Heavy-chain recognition of a DUF2635 domain-containing protein

The surface covered here is a small patch of mixed character. A helix offers a greasy leucine flanked by basic side chains and capped by an acidic one. Beside it lie a strand with an exposed valine and a loop that carries a tyrosine. The patch belongs to a DUF2635 domain-containing protein from Methylococcaceae, and the sequence shown may be only one domain of it. The binder is an antibody Fv, a paired heavy-chain and light-chain variable domain. Everything below, structures and outcomes alike, was computed by a structural model; the effects are plausible but have not been tested by experiment.

Target sequence: MDKLFLKPAINPATNAPYLIRMPENSHQHLPADGTVVPNNRYWREHLKDGSVEVVEPAKAPAKPKAEPVKQEQ

Starting antibody: VH: QVQLVQSGAEVKKPGSSVKVSCKASGGTIYTRSIGWVRQAPGQGLEWVGSVFLVLRETNYARKFQGRVTITADKSSNIAYMELTSLRFEDTAVYYCAREVHVPSGRPRGRPRRWLDVWGQGTTVTVSS VL: QSALTQPPSASGSPGQSVTISCTGTYNDVDFFDGASWYQQHAGKVPKLMIFEVNKRNSGVPDRFSGSKSGNTASLTVSGLQAEDEADYYCSSFDSSLDEYVFGGGTKLTVL

A model of the two together, with the target as the first chain:
Amino acid sequence: MDKLFLKPAINPATNAPYLIRMPENSHQHLPADGTVVPNNRYWREHLKDGSVEVVEPAKAPAKPKAEPVKQEQ
Amino acid sequence: QVQLVQSGAEVKKPGSSVKVSCKASGGTIYTRSIGWVRQAPGQGLEWVGSVFLVLRETNYARKFQGRVTITADKSSNIAYMELTSLRFEDTAVYYCAREVHVPSGRPRGRPRRWLDVWGQGTTVTVSS
Amino acid sequence: QSALTQPPSASGSPGQSVTISCTGTYNDVDFFDGASWYQQHAGKVPKLMIFEVNKRNSGVPDRFSGSKSGNTASLTVSGLQAEDEADYYCSSFDSSLDEYVFGGGTKLTVL
Repeated sequence: MDKLFLKPAINPATNAPYLIRMPENSHQHLPADGTVVPNNRYWREHLKDGSVEVVEPAKAPAKPKAEPVKQEQ
Repeated sequence: QVQLVQSGAEVKKPGSSVKVSCKASGGTIYTRSIGWVRQAPGQGLEWVGSVFLVLRETNYARKFQGRVTITADKSSNIAYMELTSLRFEDTAVYYCAREVHVPSGRPRGRPRRWLDVWGQGTTVTVSS
Repeated sequence: QSALTQPPSASGSPGQSVTISCTGTYNDVDFFDGASWYQQHAGKVPKLMIFEVNKRNSGVPDRFSGSKSGNTASLTVSGLQAEDEADYYCSSFDSSLDEYVFGGGTKLTVL
């Protein structure tokens, strides 16, 4: 089963994270720091509409070749 | 700030192909949709298509389906647009631009999209 | 199919206000909720000015504002300045066709 590590995007109009219910646990929203979710249609639709983003693996001592940079420069 | 820098001008013959590159700096293209828009001399803006790399999805305007291929490479942070079977009317400036997607504020509403960061453009001239 | 109609030109004197319309024939009542406006000076790249009808992009002066009513989106430029002379394009994404639609553009002249 394909997995993604997703977190809510920040709404540029409000500067607050989108609130996104999790079908895997309907009493919870996607945590602000993100969690592992299945790569299914529900989560892909949230990627397409911009309400979530993929969290790359934590920056490790081993050098990543390219970072998904979020306006760092 | 994300910046998009495109490859240089191209002069091509009818029936040939062109491949334009768009390198991003200051941000990744992996989790962002990159769109392509063209503008013929003295004309308006026309969308060509987009790639959303993490989803491995491409979307092409119907006018260009069958002639355009839009790709991207995560490791180099470069998106590409290739247009084949070039015609004189394909003479234009071709822009890449980063797409922003936001959800509708309504249940079952349609997502909103716009182009927030633009490359400098690549002039493609189709001439015999 | 989908087309967005803008007047080909508009003009005003410095300090005045000008409104540019953008009209389309869509059954989807939400189509214009995604309306955006791009400014393009002669020989330059387009620049996003307004998104989601009325939200200003970073660095865009308050004198640029947007609105919608029915099947029309509007861009208003108040307090006109010489540097506002440019082409202006409206746009939205048509989710039923999966295509961006651009208006034909309006050449704004500051007299």

Residues are numbered sequentially along each chain as shown, not by an antibody numbering scheme. In the starting model, the contacts came from the heavy-chain. In CDR-H1, heavy-chain T31 packed against target V54. In CDR-H2, heavy-chain F52 lay on target L47, while heavy-chain L55 covered target R44, L47 and K48. Next to it, heavy-chain E57 formed a salt bridge with target K48. In CDR-H3, the side chain of heavy-chain H101 hydrogen-bonded to the backbone of target K48, and heavy-chain V102 paired backbone to backbone with target D49. Heavy-chain P103 nestled among target Y18, D49 and S51, and heavy-chain P111 also rested on target D49. Each mutant below was made from the best design available at that point, called the running best.

1. The first mutant carried the heavy-chain mutation T28S, in CDR-H1. It outperformed the starting design in silico and became the running best. T28 had made no steady contact with the target, and S28 only grazed target E56. The antibody also settled into a somewhat different pose. Serine is smaller than threonine but keeps the hydroxyl, so the change in chemistry was modest, and the contacts do not really explain the gain.

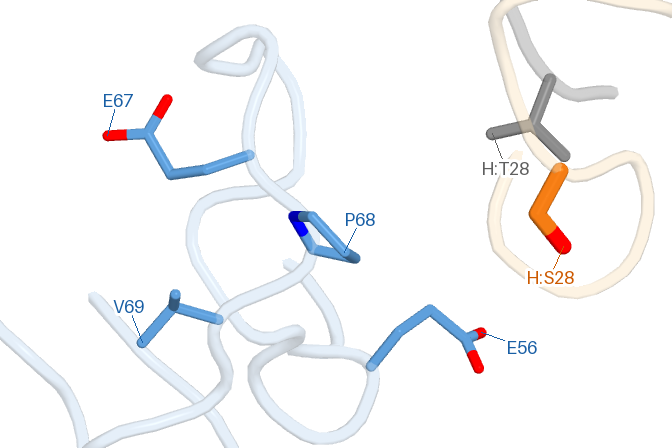
Close-up of heavy-chain T28S near target E56, E67, P68 and V69, with the old side chain in gray, the new one in orange and the target's residues in blue. Here and below, any dashes link polar atoms that lie close in one sampled model; the discussion ignores those that don't recur across predictions.

2. Next came heavy-chain P103I, in CDR-H3. The modelled interaction became far weaker, and the running best stayed as it was. P103 had been in contact with target Y18, D49, G50 and S51. For I103 the model gave no placement that could be trusted, so its new contacts are unknown. Isoleucine is nonpolar, as proline is, which suggests that greasiness alone was not enough here and that the compact, rigid proline ring mattered.

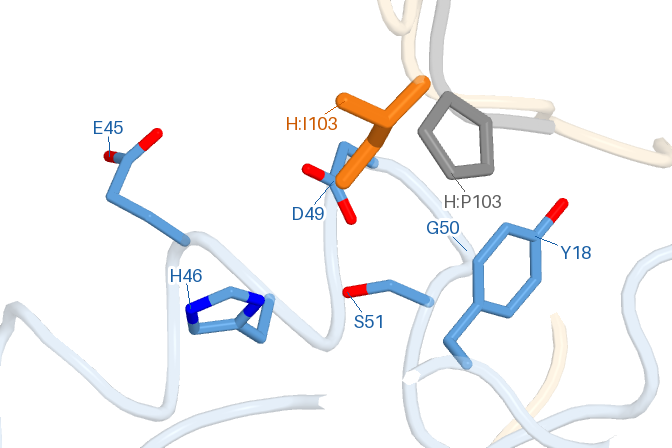
Close-up of heavy-chain P103I, the variant laid onto the earlier design's pose, with target Y18, E45, H46, D49, G50 and S51.

3. The third mutant had heavy-chain L55E, in CDR-H2. It underperformed the running best by a wide margin in silico and was dropped. L55 had spread over target R44, L47 and K48, and no reliable position emerged for E55. On charge alone, a glutamate near a lysine and an arginine might look attractive. The likely cost is that a charged side chain is a poor substitute for leucine against the nonpolar target L47.

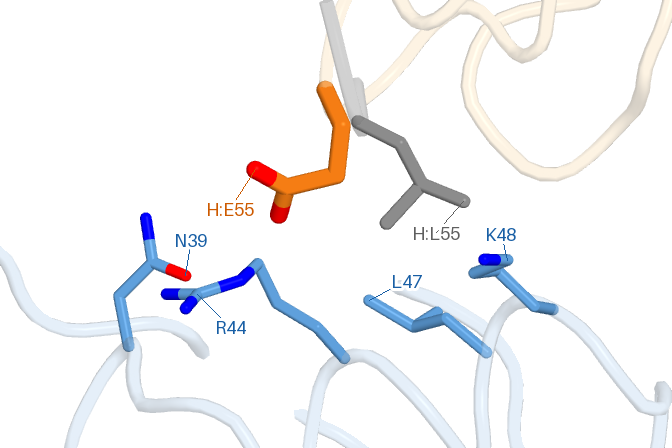
Close-up of heavy-chain L55E with target N39, R44, L47 and K48.

4. Two heavy-chain mutations were then combined, R32S in CDR-H1 and P103I in CDR-H3. Predicted binding was far weaker, and the running best was kept. R32 had formed a salt bridge with target E53, which an uncharged serine cannot do. P103 had its usual contacts with target Y18, D49, G50 and S51. Neither new residue could be placed with confidence. Since P103I alone had already been predicted to be very damaging, this pair does not show how much the loss of R32 added.

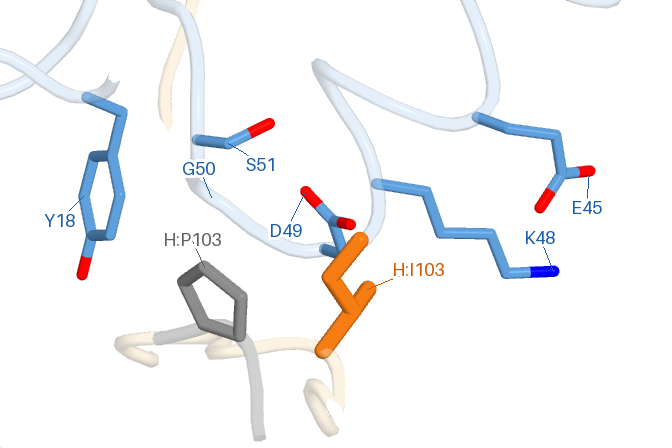
Close-up of heavy-chain P103I, the variant laid onto the earlier design's pose, with target Y18, E45, K48, D49, G50 and S51.

5. The fifth mutant paired two heavy-chain mutations in CDR-H2, F52G and L55F. In silico it fell far short of the running best, which did not change. F52 had touched target L47 and K48 only lightly, whereas L55 had covered target R44, L47 and K48 more fully. The model was unsure where either replacement would sit. Glycine removes the whole side chain at 52, and phenylalanine puts a bulkier ring at 55; either could have hurt, and the two effects cannot be separated.

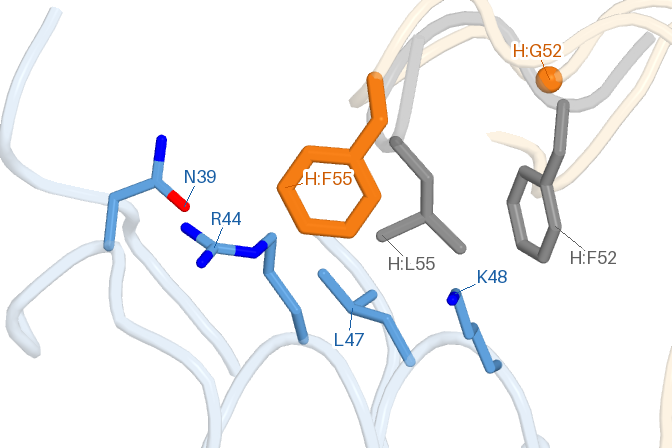
Close-up of heavy-chain L55F and F52G with target N39, R44, L47 and K48.

6. Heavy-chain P103R returned to the CDR-H3 proline. The modelled interaction was again far weaker, and the mutant was set aside. The contacts at stake were those with target Y18, D49, G50 and S51, and R103 had no dependable position. An arginine could in principle attract the acidic target D49, yet any such benefit did not rescue the prediction. A long, flexible, charged chain is probably a poor replacement for a small ring in this spot.

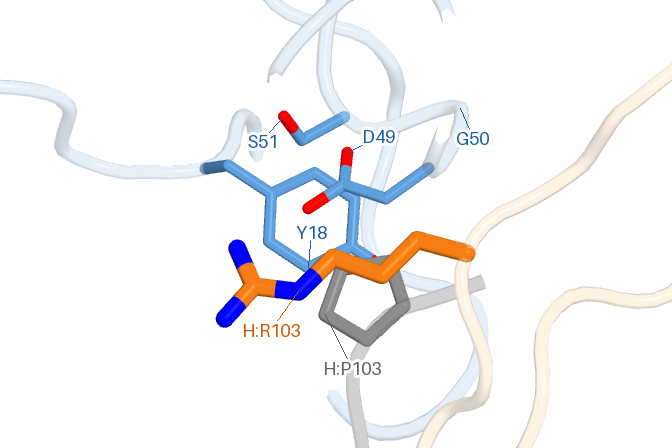
Close-up of heavy-chain P103R with target Y18, D49, G50 and S51.

7. In CDR-H1, the heavy-chain mutation T31L was tried. Predicted binding was weaker, though not drastically so, and the running best remained in place. T31 had packed on target V54, and the model did not place L31 reliably. Leucine is greasier than threonine, which might seem to suit a valine. It is also larger, and the extra bulk may not have been accommodated.

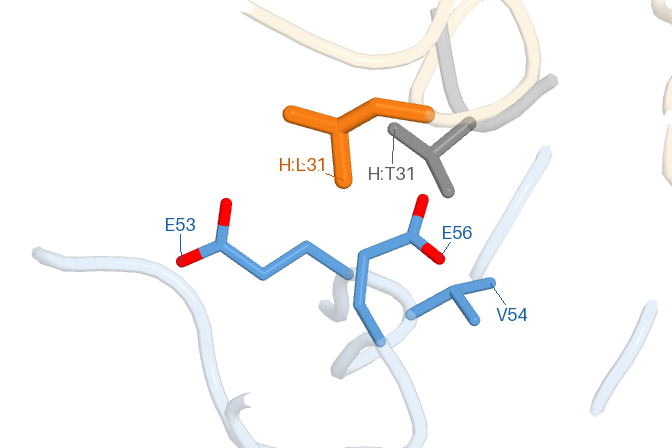
Close-up of heavy-chain T31L with target E53, V54 and E56.

8. Heavy-chain P103G replaced the same CDR-H3 proline with the smallest residue. It underperformed the running best heavily in silico, so the proline stayed. P103 had touched target Y18, D49, G50 and S51, while G103 could not be positioned with confidence. Glycine has no side chain to fill that space and makes the loop more flexible. Isoleucine, arginine and glycine differ widely, but all three lack proline's rigid ring.

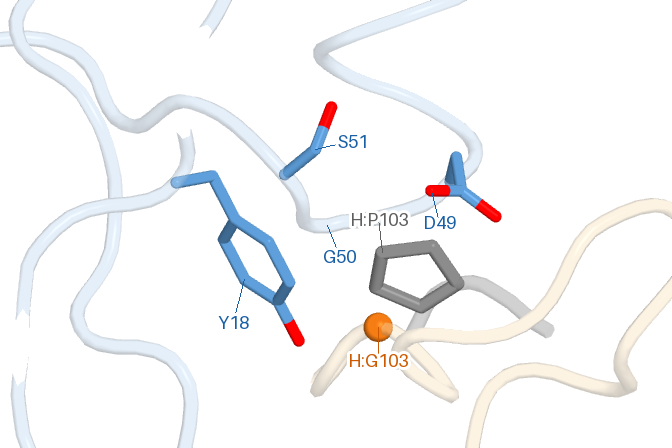
Close-up of heavy-chain P103G with target Y18, D49, G50 and S51.

9. Heavy-chain S28Y came next, at the CDR-H1 position first altered in the opening mutant. The modelled interaction grew stronger, and this mutant became the running best. S28 had only brushed target E56. Y28 packed along target E56, P57, A58, K59 and A60, and its side chain hydrogen-bonded to the backbone of target A58 and A60. The pose shifted, and heavy-chain T31 gained a hydrogen bond to target E56. The likely advantage is tyrosine's combination of a broad aromatic ring and a polar hydroxyl.

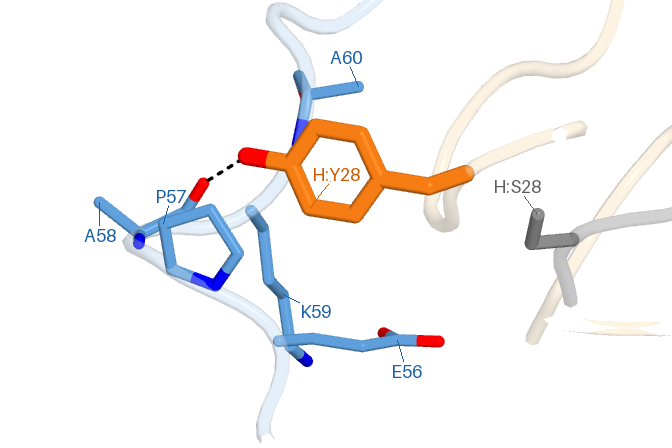
Close-up of heavy-chain S28Y with target E56, P57, A58, K59 and A60.

10. The tenth mutant carried heavy-chain F52H, in CDR-H2. Its predicted binding was weaker, and the running best was retained. F52 had touched target L47 only lightly, and so did H52, so the local contact hardly changed. Around it, the pose moved. Heavy-chain V54 came to rest on target L47, but heavy-chain Y28 lost its contact with target A60, and heavy-chain T31 lost both its hydrogen bond to and its packing on target E56. Histidine is more polar than phenylalanine, which may make it a poorer neighbor for a leucine.

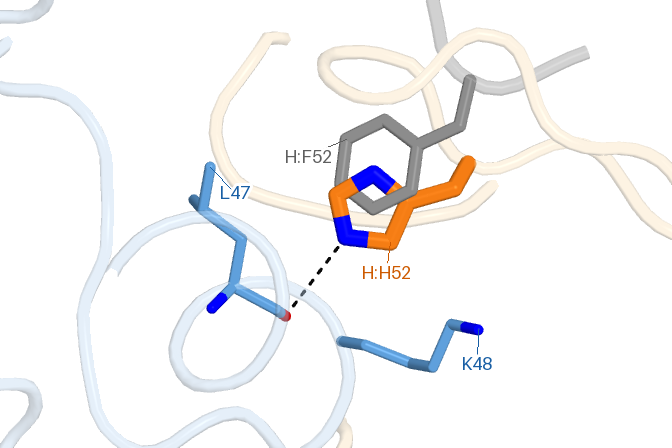
Close-up of heavy-chain F52H with target L47 and K48.

11. Heavy-chain R113K, in CDR-H3, exchanged one basic residue for another. The mutant underperformed the running best in silico and was not kept. Neither R113 nor K113 had a steady contact with the target, and the positive charge was preserved. The contacts therefore offer no explanation. An effect within the antibody itself is possible, but nothing in the model's contacts shows one.

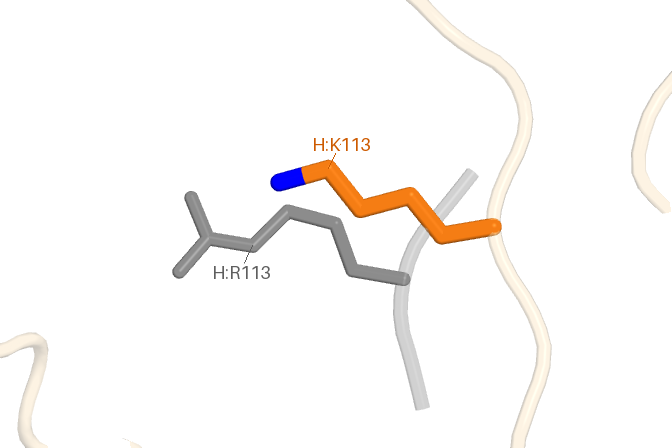
Close-up of heavy-chain R113K, with no target residue close enough to be drawn.

12. Two heavy-chain mutations were made together, E57T in CDR-H2 and P111Q in CDR-H3. Predicted binding was far weaker, leaving the running best unchanged. E57 had packed on target K48 and formed a salt bridge with it, and P111 had rested on target D49. Neither replacement had a trustworthy position. Threonine has no charge with which to answer the lysine, so losing that salt bridge is a plausible cost, but the pair cannot say how the damage was divided.

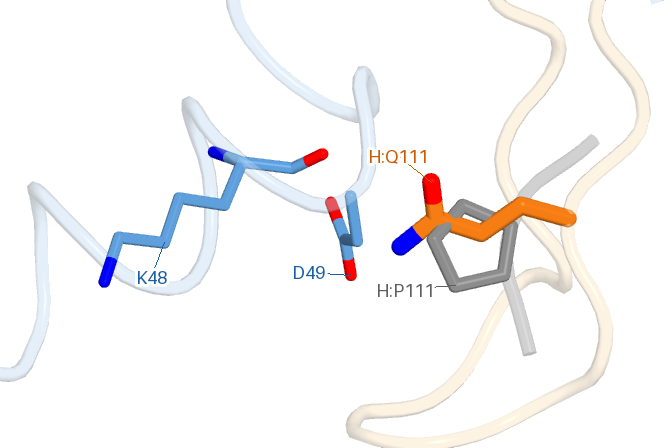
Close-up of heavy-chain P111Q with target K48 and D49.

13. Another heavy-chain pair followed, L55Y in CDR-H2 and H101W in CDR-H3. In silico the mutant fell far behind the running best and was discarded. L55 had covered target R44, L47 and K48, while the side chain of H101 had hydrogen-bonded to the backbone of target K48. The model could place neither Y55 nor W101 with confidence. Both new side chains are larger than the old ones, so crowding is a reasonable suspicion, though the share owed to each is unknown.

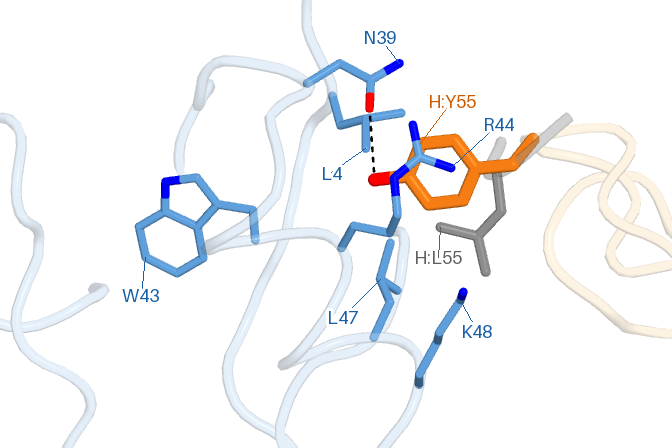
Close-up of heavy-chain L55Y with target L4, N39, W43, R44, L47 and K48.

14. Heavy-chain Y28D placed an acid at the CDR-H1 tyrosine. The modelled interaction weakened, and Y28 was kept in the running best. Y28 had lain along target E56 to A60, with hydrogen bonds to the backbone of target A58 and A60. D28 instead sat close to target E53, another negative charge, and repulsion between them probably counted against it. The pose shifted as well. Heavy-chain T31 moved from target E56 to E53, and heavy-chain L55 lost its packing on target K48. Heavy-chain F52 gained packing on target L47, and heavy-chain E57 gained a salt bridge with target R44, but these gains did not make up the difference.

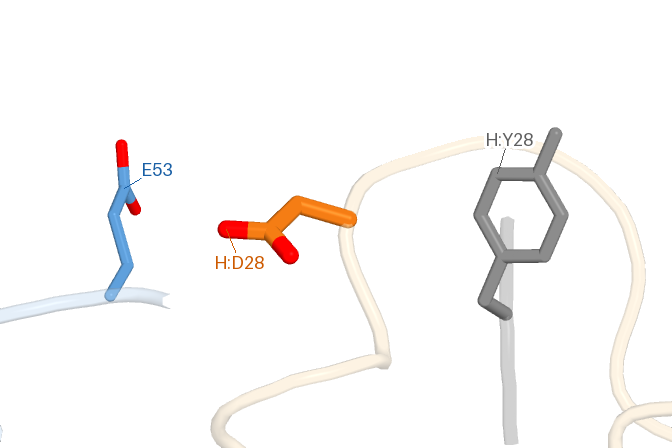
Close-up of heavy-chain Y28D, the old binder laid onto the new pose, with target E53.

15. Heavy-chain Y28R tested a basic residue at the same position. Predicted binding was weaker than for the running best, which again kept its tyrosine. R28 packed on target E56, but the contacts with target P57, A58, K59 and A60 were gone, as were the hydrogen bonds to the backbone. The pose shifted, costing heavy-chain T31 its hydrogen bond and packing with target E56, while heavy-chain F52 gained packing on target L47. Arginine has the opposite charge to glutamate, but it lacks the aromatic ring, whose broad contact was probably worth more.

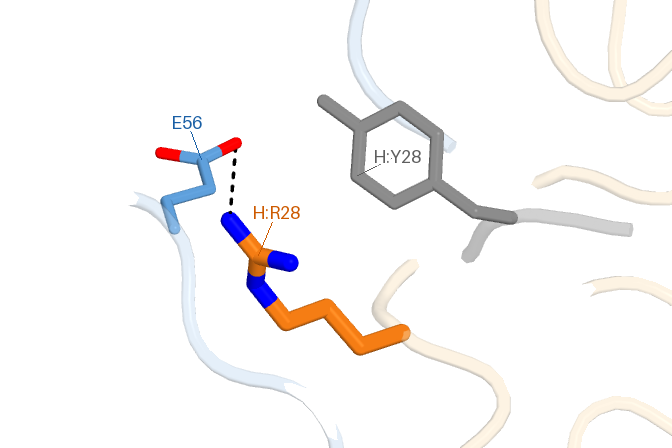
Close-up of heavy-chain Y28R, the old binder laid onto the new pose, with target E56.

16. The last mutant combined two heavy-chain mutations, S33P in CDR-H1 and L53A in CDR-H2. It outperformed the running best by a wide margin in silico and took its place. None of the four residues involved, old or new, had a steady contact with the target. The changes appeared nearby: heavy-chain F52 packed on target L47, and heavy-chain R56 formed a salt bridge with target D2. That pairing of opposite charges may have helped, but the contacts do not show how the mutations brought it about, or which of them mattered more.

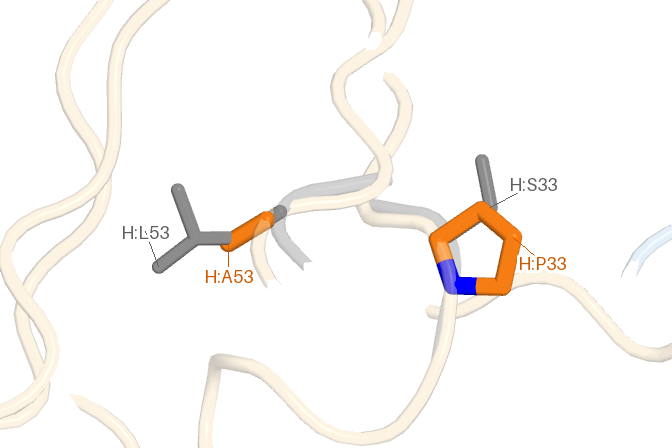
Close-up of heavy-chain S33P and L53A, with no target residue close enough to be drawn.

The sixteenth mutant was the best design overall, and its prediction was far better than that of the starting antibody. It differs from the start by three heavy-chain mutations, T28Y, S33P and L53A. The model was moderately confident in its interface.

Final antibody: VH: QVQLVQSGAEVKKPGSSVKVSCKASGGYIYTRPIGWVRQAPGQGLEWVGSVFAVLRETNYARKFQGRVTITADKSSNIAYMELTSLRFEDTAVYYCAREVHVPSGRPRGRPRRWLDVWGQGTTVTVSS VL: QSALTQPPSASGSPGQSVTISCTGTYNDVDFFDGASWYQQHAGKVPKLMIFEVNKRNSGVPDRFSGSKSGNTASLTVSGLQAEDEADYYCSSFDSSLDEYVFGGGTKLTVL

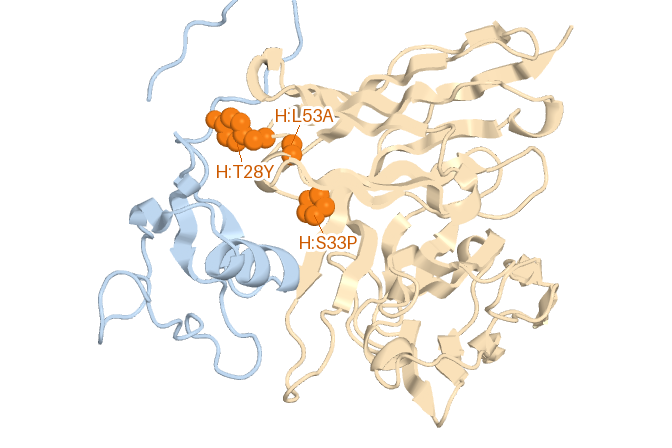
The whole final complex, with the target in pale blue, the binder in pale orange and the side chains that differ from the start shown as orange spheres.

What this target wants from a binder, as far as the predictions go, is a heavy-chain surface that matches its patch piece by piece. Over the helix, they favor leucine at heavy-chain 55, resting on target R44, L47 and K48. Glutamate there was predicted to be very harmful, and the larger aromatics fared no better, although those came with second mutations. Beside it, phenylalanine at 52 was favored over histidine for facing target L47. An acid at 57 suits the basic target K48 and R44; its replacement was tested only alongside P111Q, so its own weight is uncertain.

In CDR-H3, proline at 103 has the most consistent support. Isoleucine, arginine and glycine were each predicted to be far worse against target Y18, D49, G50 and S51, so a compact, rigid ring is the safest choice. Histidine at 101, whose side chain reaches the backbone of target K48, and proline at 111, on target D49, are sensible to keep, but neither was tested alone.

At the CDR-H1 edge, the predictions favor tyrosine at 28, where it packs on target E56 and P57 in the final model. Serine, aspartate and arginine were all ranked below it, and an acid is best avoided so close to target E53. Threonine at 31 suits target V54 and E56 better than the bulkier leucine. Finally, contacts are not the whole story. S33P with L53A was predicted to help greatly and R113K to hurt, though none of these residues touched the target, so positions behind the interface deserve testing too, preferably one at a time.